The target is a DUF3606 domain-containing protein from Brevundimonas.

Target sequence: MNQALWVHTADRIMKRDWCIGTADAGVSPEQLERAWRDGETPEAFVTWFAQKYDLIRFDPNPYRPSKA

Starting antibody Fv, with each chain numbered sequentially: VH: QVQLVESGGGVVRPGRSLRLSCAASGFSISSLGMNWVRQAPGKGLEWVAYIADFPSVIYYRDSVKGRFTISRDDSKNTLYLQMNSLRTEDTAVYYCARFPEVPKFRNNEDLLTAVWGLGTTVTVSS VL: DIVMTQSPLSLSVTPGEPASISCRSSQSLQNSLGINLLDWYLQKPGHSPQLLIYLASNRASGVPDRFSGSGSGTEYTLKISRVEAEDVGVYYCMQSFMPRVTFGQGTKLEIK

Computed backbone of the complex, before any changes:
């Protein structure tokens, strides 16, 4: 996956799952480039970032029972 | 009182397996990223693996990738490290740890701390 | 991986005197919000590491105010204004800017 597509995919996933773009969440261009260069998937990187920064995950159905 | 306690260390020959456990008390590991860190005798700290809570995302240092498996059971408040194909260079004290996070969008002082376990010793020798 | 380089690797200090430890990273640890993802730990002899400083300059709970951290980007400093006997141990800087965490080599502090 080329870098431009990777960065776009990371931004799309973060917006989808955490309702905030990578730039607004505080992800730097250096972090995105490094994650891409290191062979990380966009999904893995944004999930790690969201955990590190205590972002609240979007739940499209907040009324369903808790998962184990 | 917040605590992490590792167990499962021992003395084994190269090529064997060990499974480490890390029991948390005084706090829940749910919603936290958890880490394993090791320290060879007389050496510095070396990060080994990380696991996010949900969705589960895992990172390994290159030298253990494919041999070690990190996992968690949040219902037991426990972190695990399955170590297969052990080598002499894996000899170390193994710590589980949570590192400080960056709670940007809400106040949560509990995330501004670190917790390290007591360590469990793994010795791999012929 | 991000390489963390500490200096000095060993330090012998007379009680009551100041000490300074530097940490350099192979790339910036500063995110786009100006937060530096650099922590300092002390490992006392026979103990697991304990957090001293988080995010470059914030003292962890219970850490005496004689410890301070500063720096940004690629260069960071831990200072002890007046070294005491209980400060003996190995000091590590750690980056969590990327998922694969790395530590400096450690700086051993001894009392002269």
């Amino acid at each position: 996956m080329n870098q431009a597509l990777w960065v776009h995919t990371a931004d799309r996933i973060m917006k989808r799952d955490w309702c905030i773009g990578t730039a607004d969440a505080g992800v730097s261009p250096e972090q995105l480039e490094r994650a891409w260069r290191d062979g990380e998937t966009p999904e893995a990187f944004v999930t790690w970032f969201a955990q590190k920064y205590d972002l609240i995950r979007f739940d499209p159905n907040p009324y369903r029972p808790s998962k184990a | 009182q917040v605590q992490l306690v590792e167990s499962g260390g021992g003395v084994v020959r190269p090529g064997r397996s060990l499974r480490l456990s890390c029991a948390a008390s005084g706090f829940s590991i749910s919603s936290l990223g958890m880490n394993w860190v090791r320290q060879a005798p007389g050496k510095g700290l070396e990060w080994v693996a990380y696991i996010a809570d949900f969705p589960s995302v895992i990172y390994y240092r290159d030298s253990v990738k494919g041999r070690f498996t990190i996992s968690r059971d949040d219902s037991k408040n426990t972190l695990y490290l399955q170590m297969n194909s052990l080598r002499t260079e894996d000899t170390a004290v193994y710590y589980c740890a949570r590192f400080p996070e960056v709670p940007k969008f809400r106040n949560n002082e509990d995330l501004l701390t670190a917790v390290w376990g007591l360590g469990t010793t793994v010795t791999v020798s012929s | 991986d991000i390489v963390m380089t500490q200096s000095p690797l060993s330090l012998s200090v007379t009680p009551g005197e100041p000490a300074s430890i530097s940490c350099r990273s192979s790339q910036s640890l500063q995110n786009s919000l100006g937060i530096n993802l650099l922590d300092w730990y002390l490992q006392k002899p026979g103990h697991s590491p304990q957090l001293l400083i988080y995010l470059a300059s914030n003292r962890a709970s219970g850490v005496p105010d004689r410890f301070s951290g500063s720096g940004s980007g690629t260069e960071y400093t831990l200072k002890i204004s007046r070294v005491e006997a209980e400060d003996v141990g190995v000091y590590y800087c750690m980056q969590s800017f990327m998922p694969r965490v790395t530590f400096g080599q450690g700086t051993k502090l001894e009392i002269k």

All structures and binding effects described here were predicted by computation, and none should be taken as an experimental result.

## Design 1: heavy K104A, light S32V

Heavy K104 in CDR-H3 only grazed target Y53. Light S32 in CDR-L1 hydrogen-bonded to the backbone of target G26 and rested against target S28.

The predicted effect was neutral, so the starting design remained the baseline. Heavy A104 still grazed target Y53, while light V32 gave up the hydrogen bonds and packed against target G26 and S28. The new packing may have offset the lost bonds.

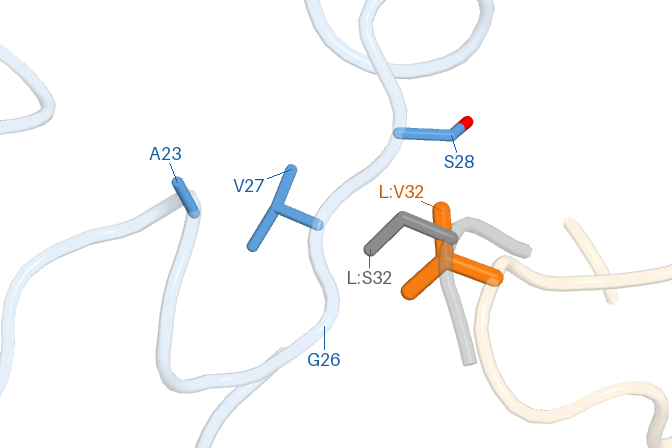
Light S32V beside target G26 and S28, with the old side chain in gray, the new one in orange and target residues in blue. Here and below, any dashes link polar atoms that lie close in one sampled model; the text counts only contacts that most of the models share.

## Design 2: heavy Y50E, light P99W

Heavy Y50 in CDR-H2 and light P99 in CDR-L3 both lay against target W48.

This pair had a strongly negative predicted effect, and no reliable bound pose emerged. Glutamate is a poor substitute for a ring next to tryptophan, and a bulky indole may not fit in the space of a proline. Either edit could have been responsible.

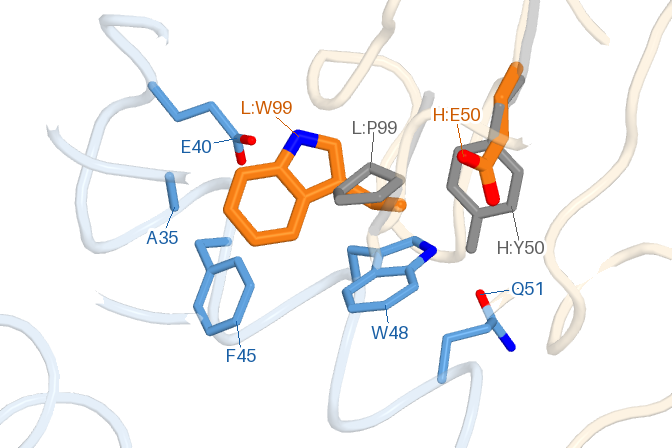
Light P99W and heavy Y50E laid onto the baseline pose near target F45, W48 and Q51.

## Design 3: heavy V57E, heavy R106T

Heavy V57 in CDR-H2 sat on the target helix at A44 and T47. Heavy R106 in CDR-H3 formed a salt bridge with target D54 and touched target I56.

The predicted effect was strongly negative, leaving the pose too uncertain to read contacts from. Pressing a carboxylate against the small, largely nonpolar helix patch is a plausible cause, although the threonine was not tested separately.

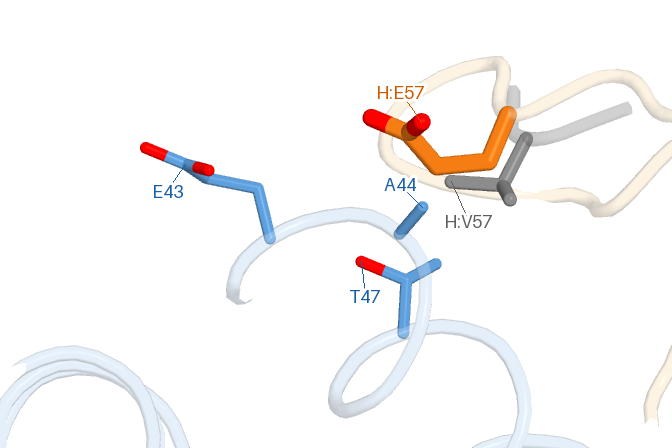
Heavy V57E with target E43, A44 and T47.

## Design 4: heavy F54I, light F97W

Heavy F54 in CDR-H2 hardly reached target R57. Light F97 in CDR-L3 packed against target Q31 and bonded to it through its own backbone.

The predicted effect was positive, and both edits entered the baseline. Heavy I54 settled on target T47, while light W97 kept the old contacts and extended to target E30. Hydrogen bonds to target Q51 shifted from heavy S31 and D53 to heavy G33 and E101. The larger ring may have covered more of the helix, and isoleucine may have fitted better, but their contributions cannot be separated here.

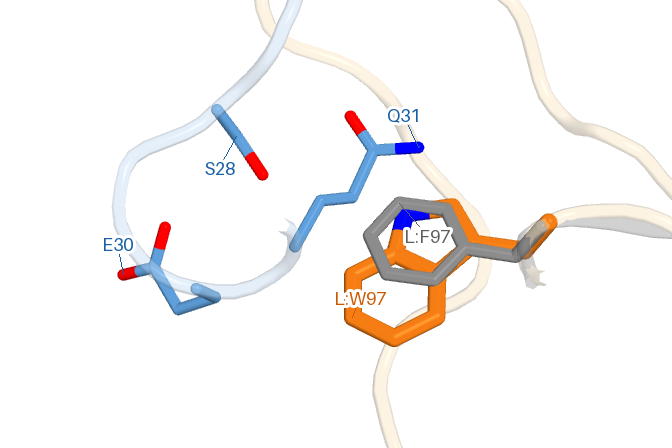
Light F97W with target S28, E30 and Q31.

## Design 5: heavy I54H, heavy Y59N

Heavy I54 touched target T47. Heavy Y59, also in CDR-H2, packed against target E40 and A44 and hydrogen-bonded to target E40 and the backbone of target A44 and F45.

Together the edits had a strongly negative predicted effect, and the binder could not be placed with confidence. Asparagine is probably too short to reproduce the tyrosine's contacts, and the more polar histidine may have added to the loss.

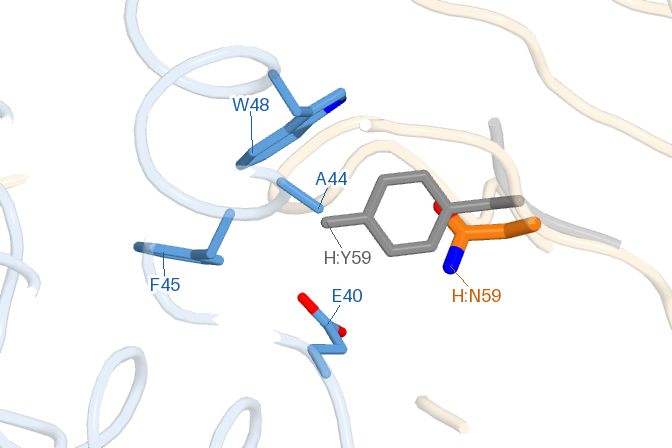
Heavy Y59N laid onto the baseline pose near target E40, A44, F45 and W48.

## Design 6: heavy D110F, light P99Y

Heavy D110 in CDR-H3 had no lasting contact with the target, whereas light P99 nestled against target F45 and W48.

The predicted effect was again strongly negative, with no dependable pose. As in design 2, an aromatic had replaced light P99, which suggests limited room there or a need for proline's rigid backbone. Both designs carried another edit, so that reading is tentative.

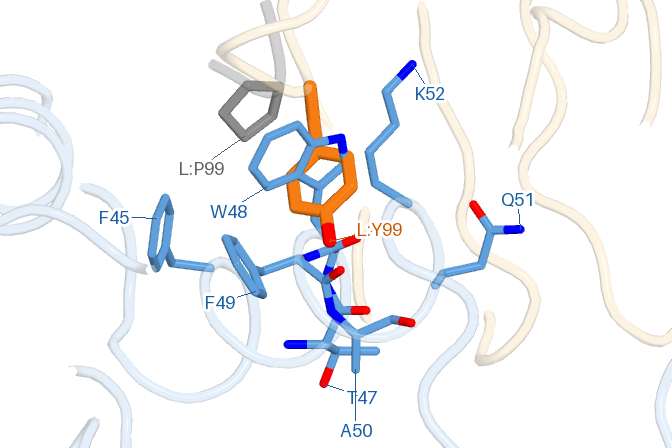
Light P99Y laid onto the baseline pose near target F45, W48 and K52.

## Design 7: heavy I58K, heavy R106S

Heavy I58 in CDR-H2 made no consistent target contact. Heavy R106 held target D54 through a salt bridge and a hydrogen bond to its backbone, and leaned on target I56.

With a positive predicted effect, this pair was carried forward. Heavy K58 stayed off the target, and heavy S106 hydrogen-bonded to and packed against target D54. The salt bridge was evidently dispensable here, perhaps because a short hydroxyl side chain can satisfy the aspartate without immobilizing a long arginine. The contacts do not show which edit produced the gain.

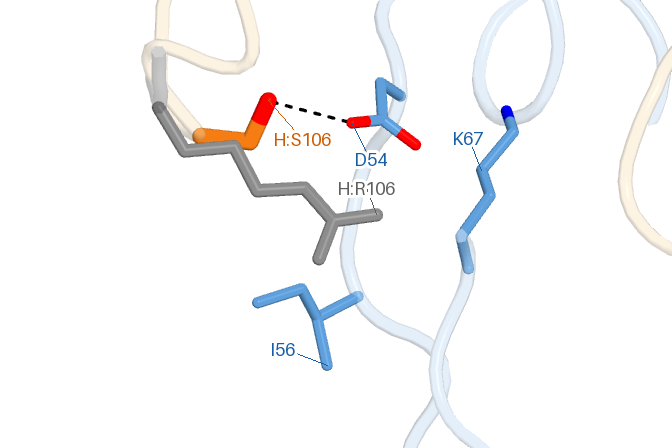
Heavy R106S with target D54, I56 and K67.

## Design 8: light S32G

Light S32 bonded to the backbone of target G26 through both its backbone and its hydroxyl, and touched target G26 and S28.

This single edit had a positive predicted effect and joined the baseline. Light G32 retained only the backbone-to-backbone bond, so added contacts cannot explain the gain. Glycine may let the two loops meet with less strain than serine, while preserving the bond that valine lost in design 1.

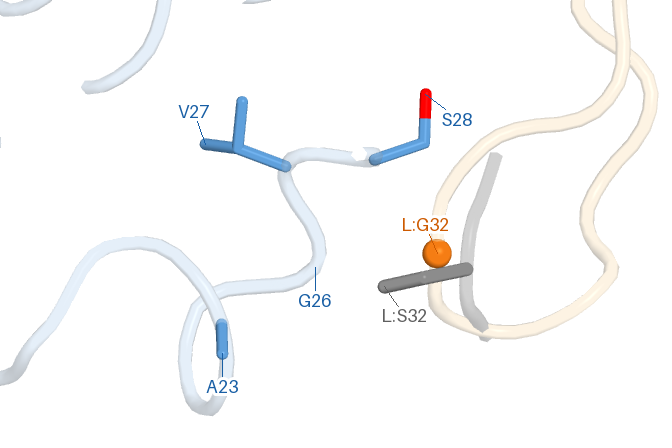
Light S32G with target G26, V27 and S28.

## Design 9: heavy F105Y, light W97F

Heavy F105 in CDR-H3 occupied a hydrophobic patch formed by target I20, A25 and L55. Light W97 by now spanned target E30, Q31 and R34.

The predicted effect was negative. Heavy Y105 gained hydrogen bonds to the backbone of target D24 and A25 but lost target I20, and light F97 reached only target Q31. The new bonds apparently did not make up for the reduced packing.

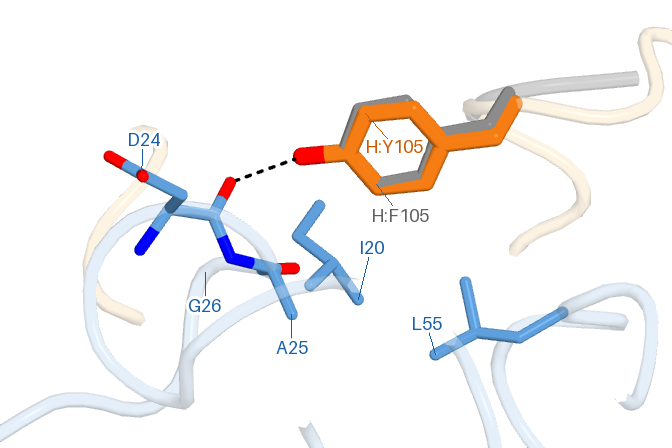
Heavy F105Y with target I20, D24, A25 and L55.

## Design 10: light N31S, light W97L

Light N31 in CDR-L1 hydrogen-bonded to target Y53, and light W97 lay across target E30, Q31 and R34.

Replacing both gave a negative predicted effect. Light S31 merely brushed target Y53 and its surroundings, while light L97 kept only the contacts with target Q31. Both smaller side chains seem to have lacked reach in this design.

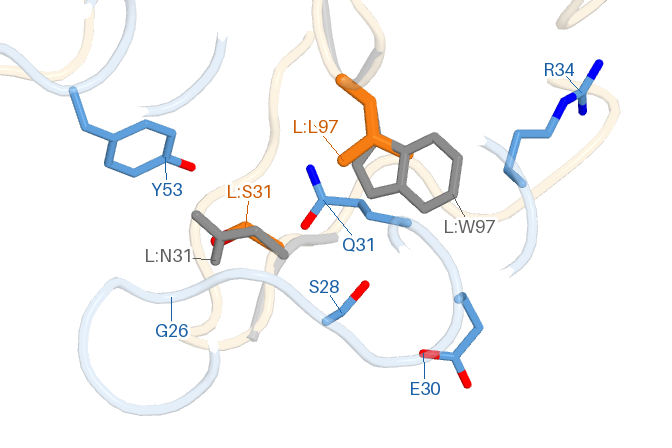
Light W97L and light N31S with target E30, Q31, R34 and Y53.

## Design 11: light W97V

Here light W97, which covered target E30, Q31 and R34, was edited alone.

The predicted effect was negative. Light V97 preserved the backbone bond and packing at target Q31 but lost target E30 and R34. Phenylalanine and leucine had shown the same shrunken footprint, and this isolated edit supports the inference that the breadth of the indole matters.

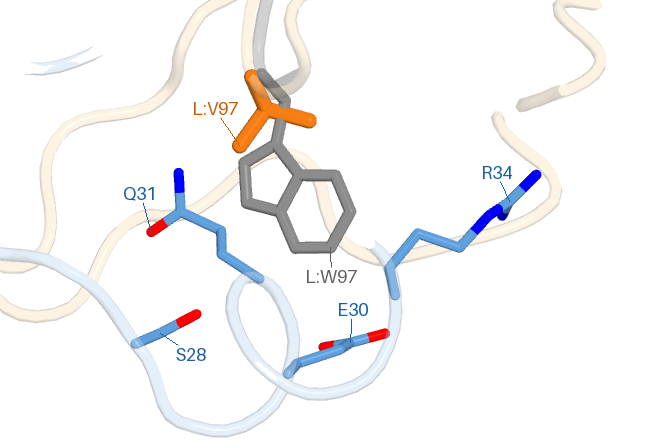
Light W97V with target E30, Q31 and R34.

## Design 12: light L37R

Light L37 in CDR-L1 sat just within reach of target K52 and Y53.

The predicted effect of arginine was strongly negative. Light R37 packed against both residues but brought its positive charge close to target K52. Heavy E101 also lost its bond to target Q51, and heavy F105 its contact with target A25. Charge repulsion and crowding probably outweighed the extra packing.

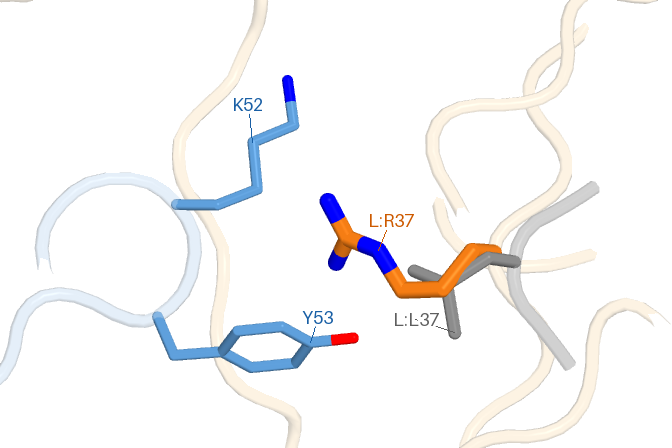
Light L37R with target K52 and Y53.

## Design 13: heavy D53K, light P99S

Heavy D53 in CDR-H2 rested against target Q51, and light P99 against target W48.

The predicted effect came out negative. Both replacements kept those partners, but heavy G33 and Y50 lost their hydrogen bonds to target Q51, while heavy S31 gained one. Heavy F105 also slipped off target A25. Lysine may have disturbed the polar network, or serine may have loosened CDR-L3.

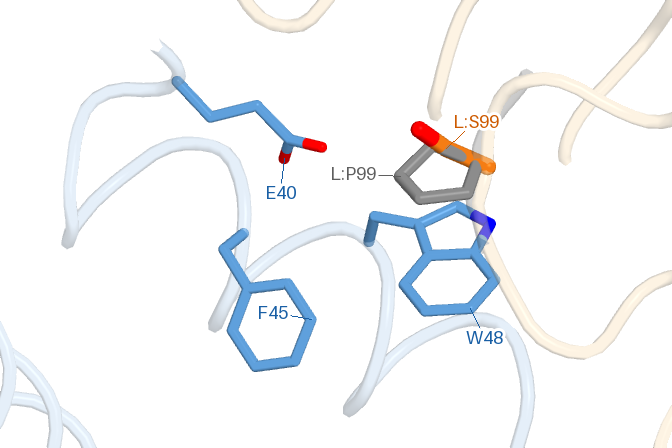
Light P99S with target E40, F45 and W48.

## Design 14: heavy P100Q, light N31S

The backbone of heavy P100 in CDR-H3 hydrogen-bonded to target K52, and light N31 bonded to target Y53.

The pair had a negative predicted effect, although both bonds survived. Elsewhere, heavy Y50 and E101 lost their bonds to target Q51 and heavy I54 left target T47, while heavy D53 gained a bond to target Q51 and a salt bridge with target R57. These mixed changes offer no clear explanation, though proline may have helped hold the loop in shape.

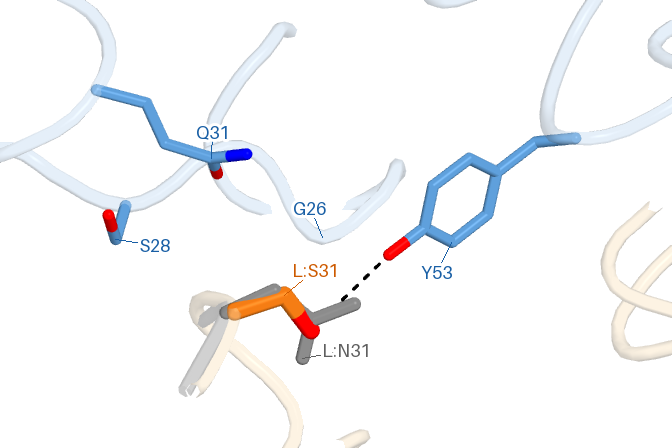
Light N31S with target G26, S28, Q31 and Y53.

## Design 15: heavy Y59R, heavy V102L

Heavy Y59 engaged target E40, A44 and F45. Heavy V102 in CDR-H3 paired its backbone with that of target K52 and packed against target K52 and Y53.

The predicted effect was strongly negative. Heavy R59 formed a salt bridge with target E40 and touched target W48, but lost the bond to the backbone of target F45. Heavy L102 kept its backbone bond and no longer packed against target K52. Taken with design 5, this suggests the site prefers tyrosine's rigid ring and hydroxyl, though leucine may share the blame.

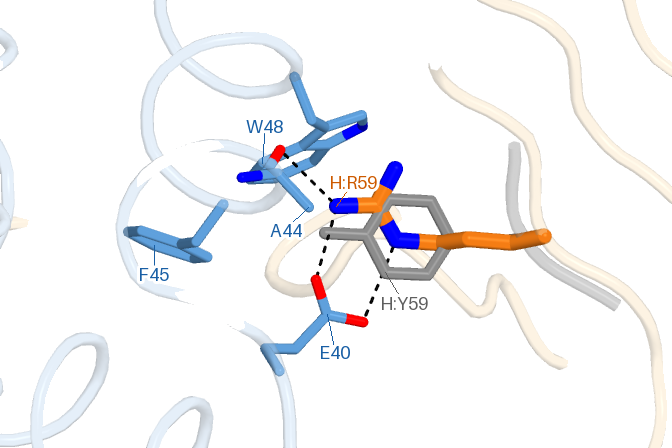
Heavy Y59R with target E40, A44, F45 and W48.

## Design 16: heavy D53L, heavy L111G

Heavy D53 touched target Q51, and heavy L111 in CDR-H3 lay against target D54.

A strongly negative predicted effect followed. Heavy L53 stayed on target Q51 and made a backbone bond to it as heavy G33 lost its own. Heavy G111 had no stable target contact. Removing that leucine may have left a gap and made CDR-H3 floppier, while the new leucine may have suited its polar surroundings poorly.

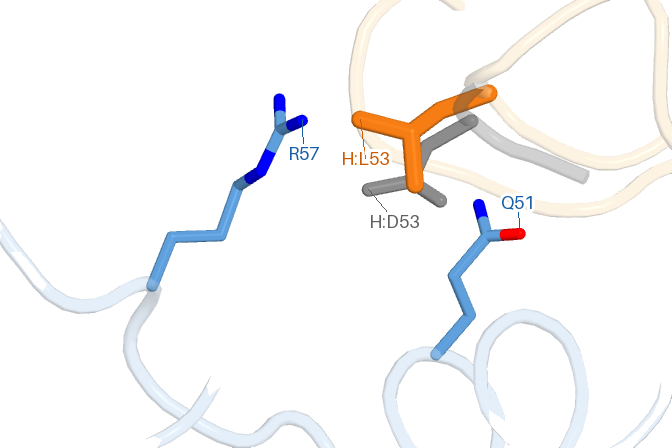
Heavy D53L with target Q51 and R57.

## Design 17: heavy E101G

Heavy E101 in CDR-H3 hydrogen-bonded to target Q51 and sat near the like charge of target D54.

The predicted effect was neutral, and the baseline was kept. Heavy G101 only skimmed target K52. Losing the bond and relieving the repulsion may have roughly cancelled out.

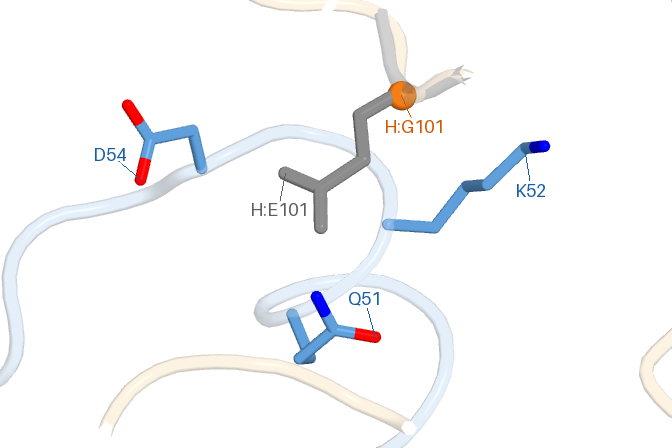
Heavy E101G with target Q51, K52 and D54.

## The best design and what the predictions favor

Design 8 was the best overall, with predicted binding far better than that of the start. It carried heavy F54I, I58K and R106S, together with light S32G and F97W.

Final sequence: VH: QVQLVESGGGVVRPGRSLRLSCAASGFSISSLGMNWVRQAPGKGLEWVAYIADIPSVKYYRDSVKGRFTISRDDSKNTLYLQMNSLRTEDTAVYYCARFPEVPKFSNNEDLLTAVWGLGTTVTVSS VL: DIVMTQSPLSLSVTPGEPASISCRSSQSLQNGLGINLLDWYLQKPGHSPQLLIYLASNRASGVPDRFSGSGSGTEYTLKISRVEAEDVGVYYCMQSWMPRVTFGQGTKLEIK

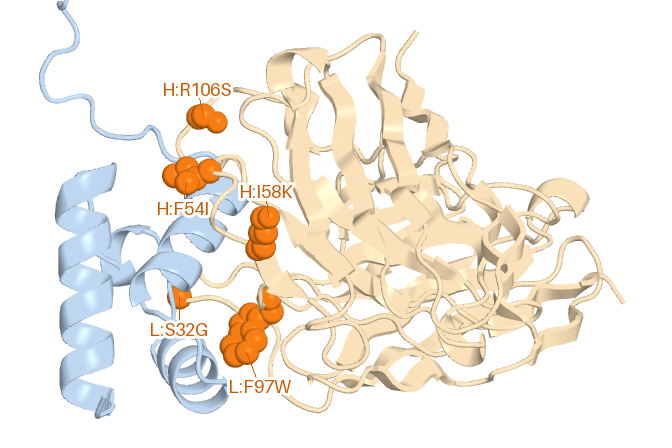
The whole final complex, with the target in pale blue, the binder in pale orange and side chains that differ from the start as orange spheres.

On the light chain, the predictions favor a broad tryptophan at 97 across target E30, Q31 and R34, and a glycine at 32 bonded to the backbone of target G26. Single edits support both choices.

The other preferences rest on paired edits and are less certain. Around target E40 to W48, the predictions favor tyrosines at heavy 50 and 59, branched hydrophobic residues at heavy 54 and 57, and a compact proline at light 99. Along target K52 to D54, they favor keeping heavy P100, V102 and L111 and light N31, with a small hydrogen-bonding serine at heavy 106. Phenylalanine at heavy 105 suits the patch formed by target I20, A25 and L55.

The clearest thing to avoid is an arginine at light 37, next to target K52. The predictions also argue against aromatics at light 99, acids at heavy 50 or 57, and glycine at heavy 111, whereas heavy 101 and 104 tolerated smaller residues. Overall, they favor a close fit of shape, and an added hydrogen bond or salt bridge was no guarantee of better predicted binding.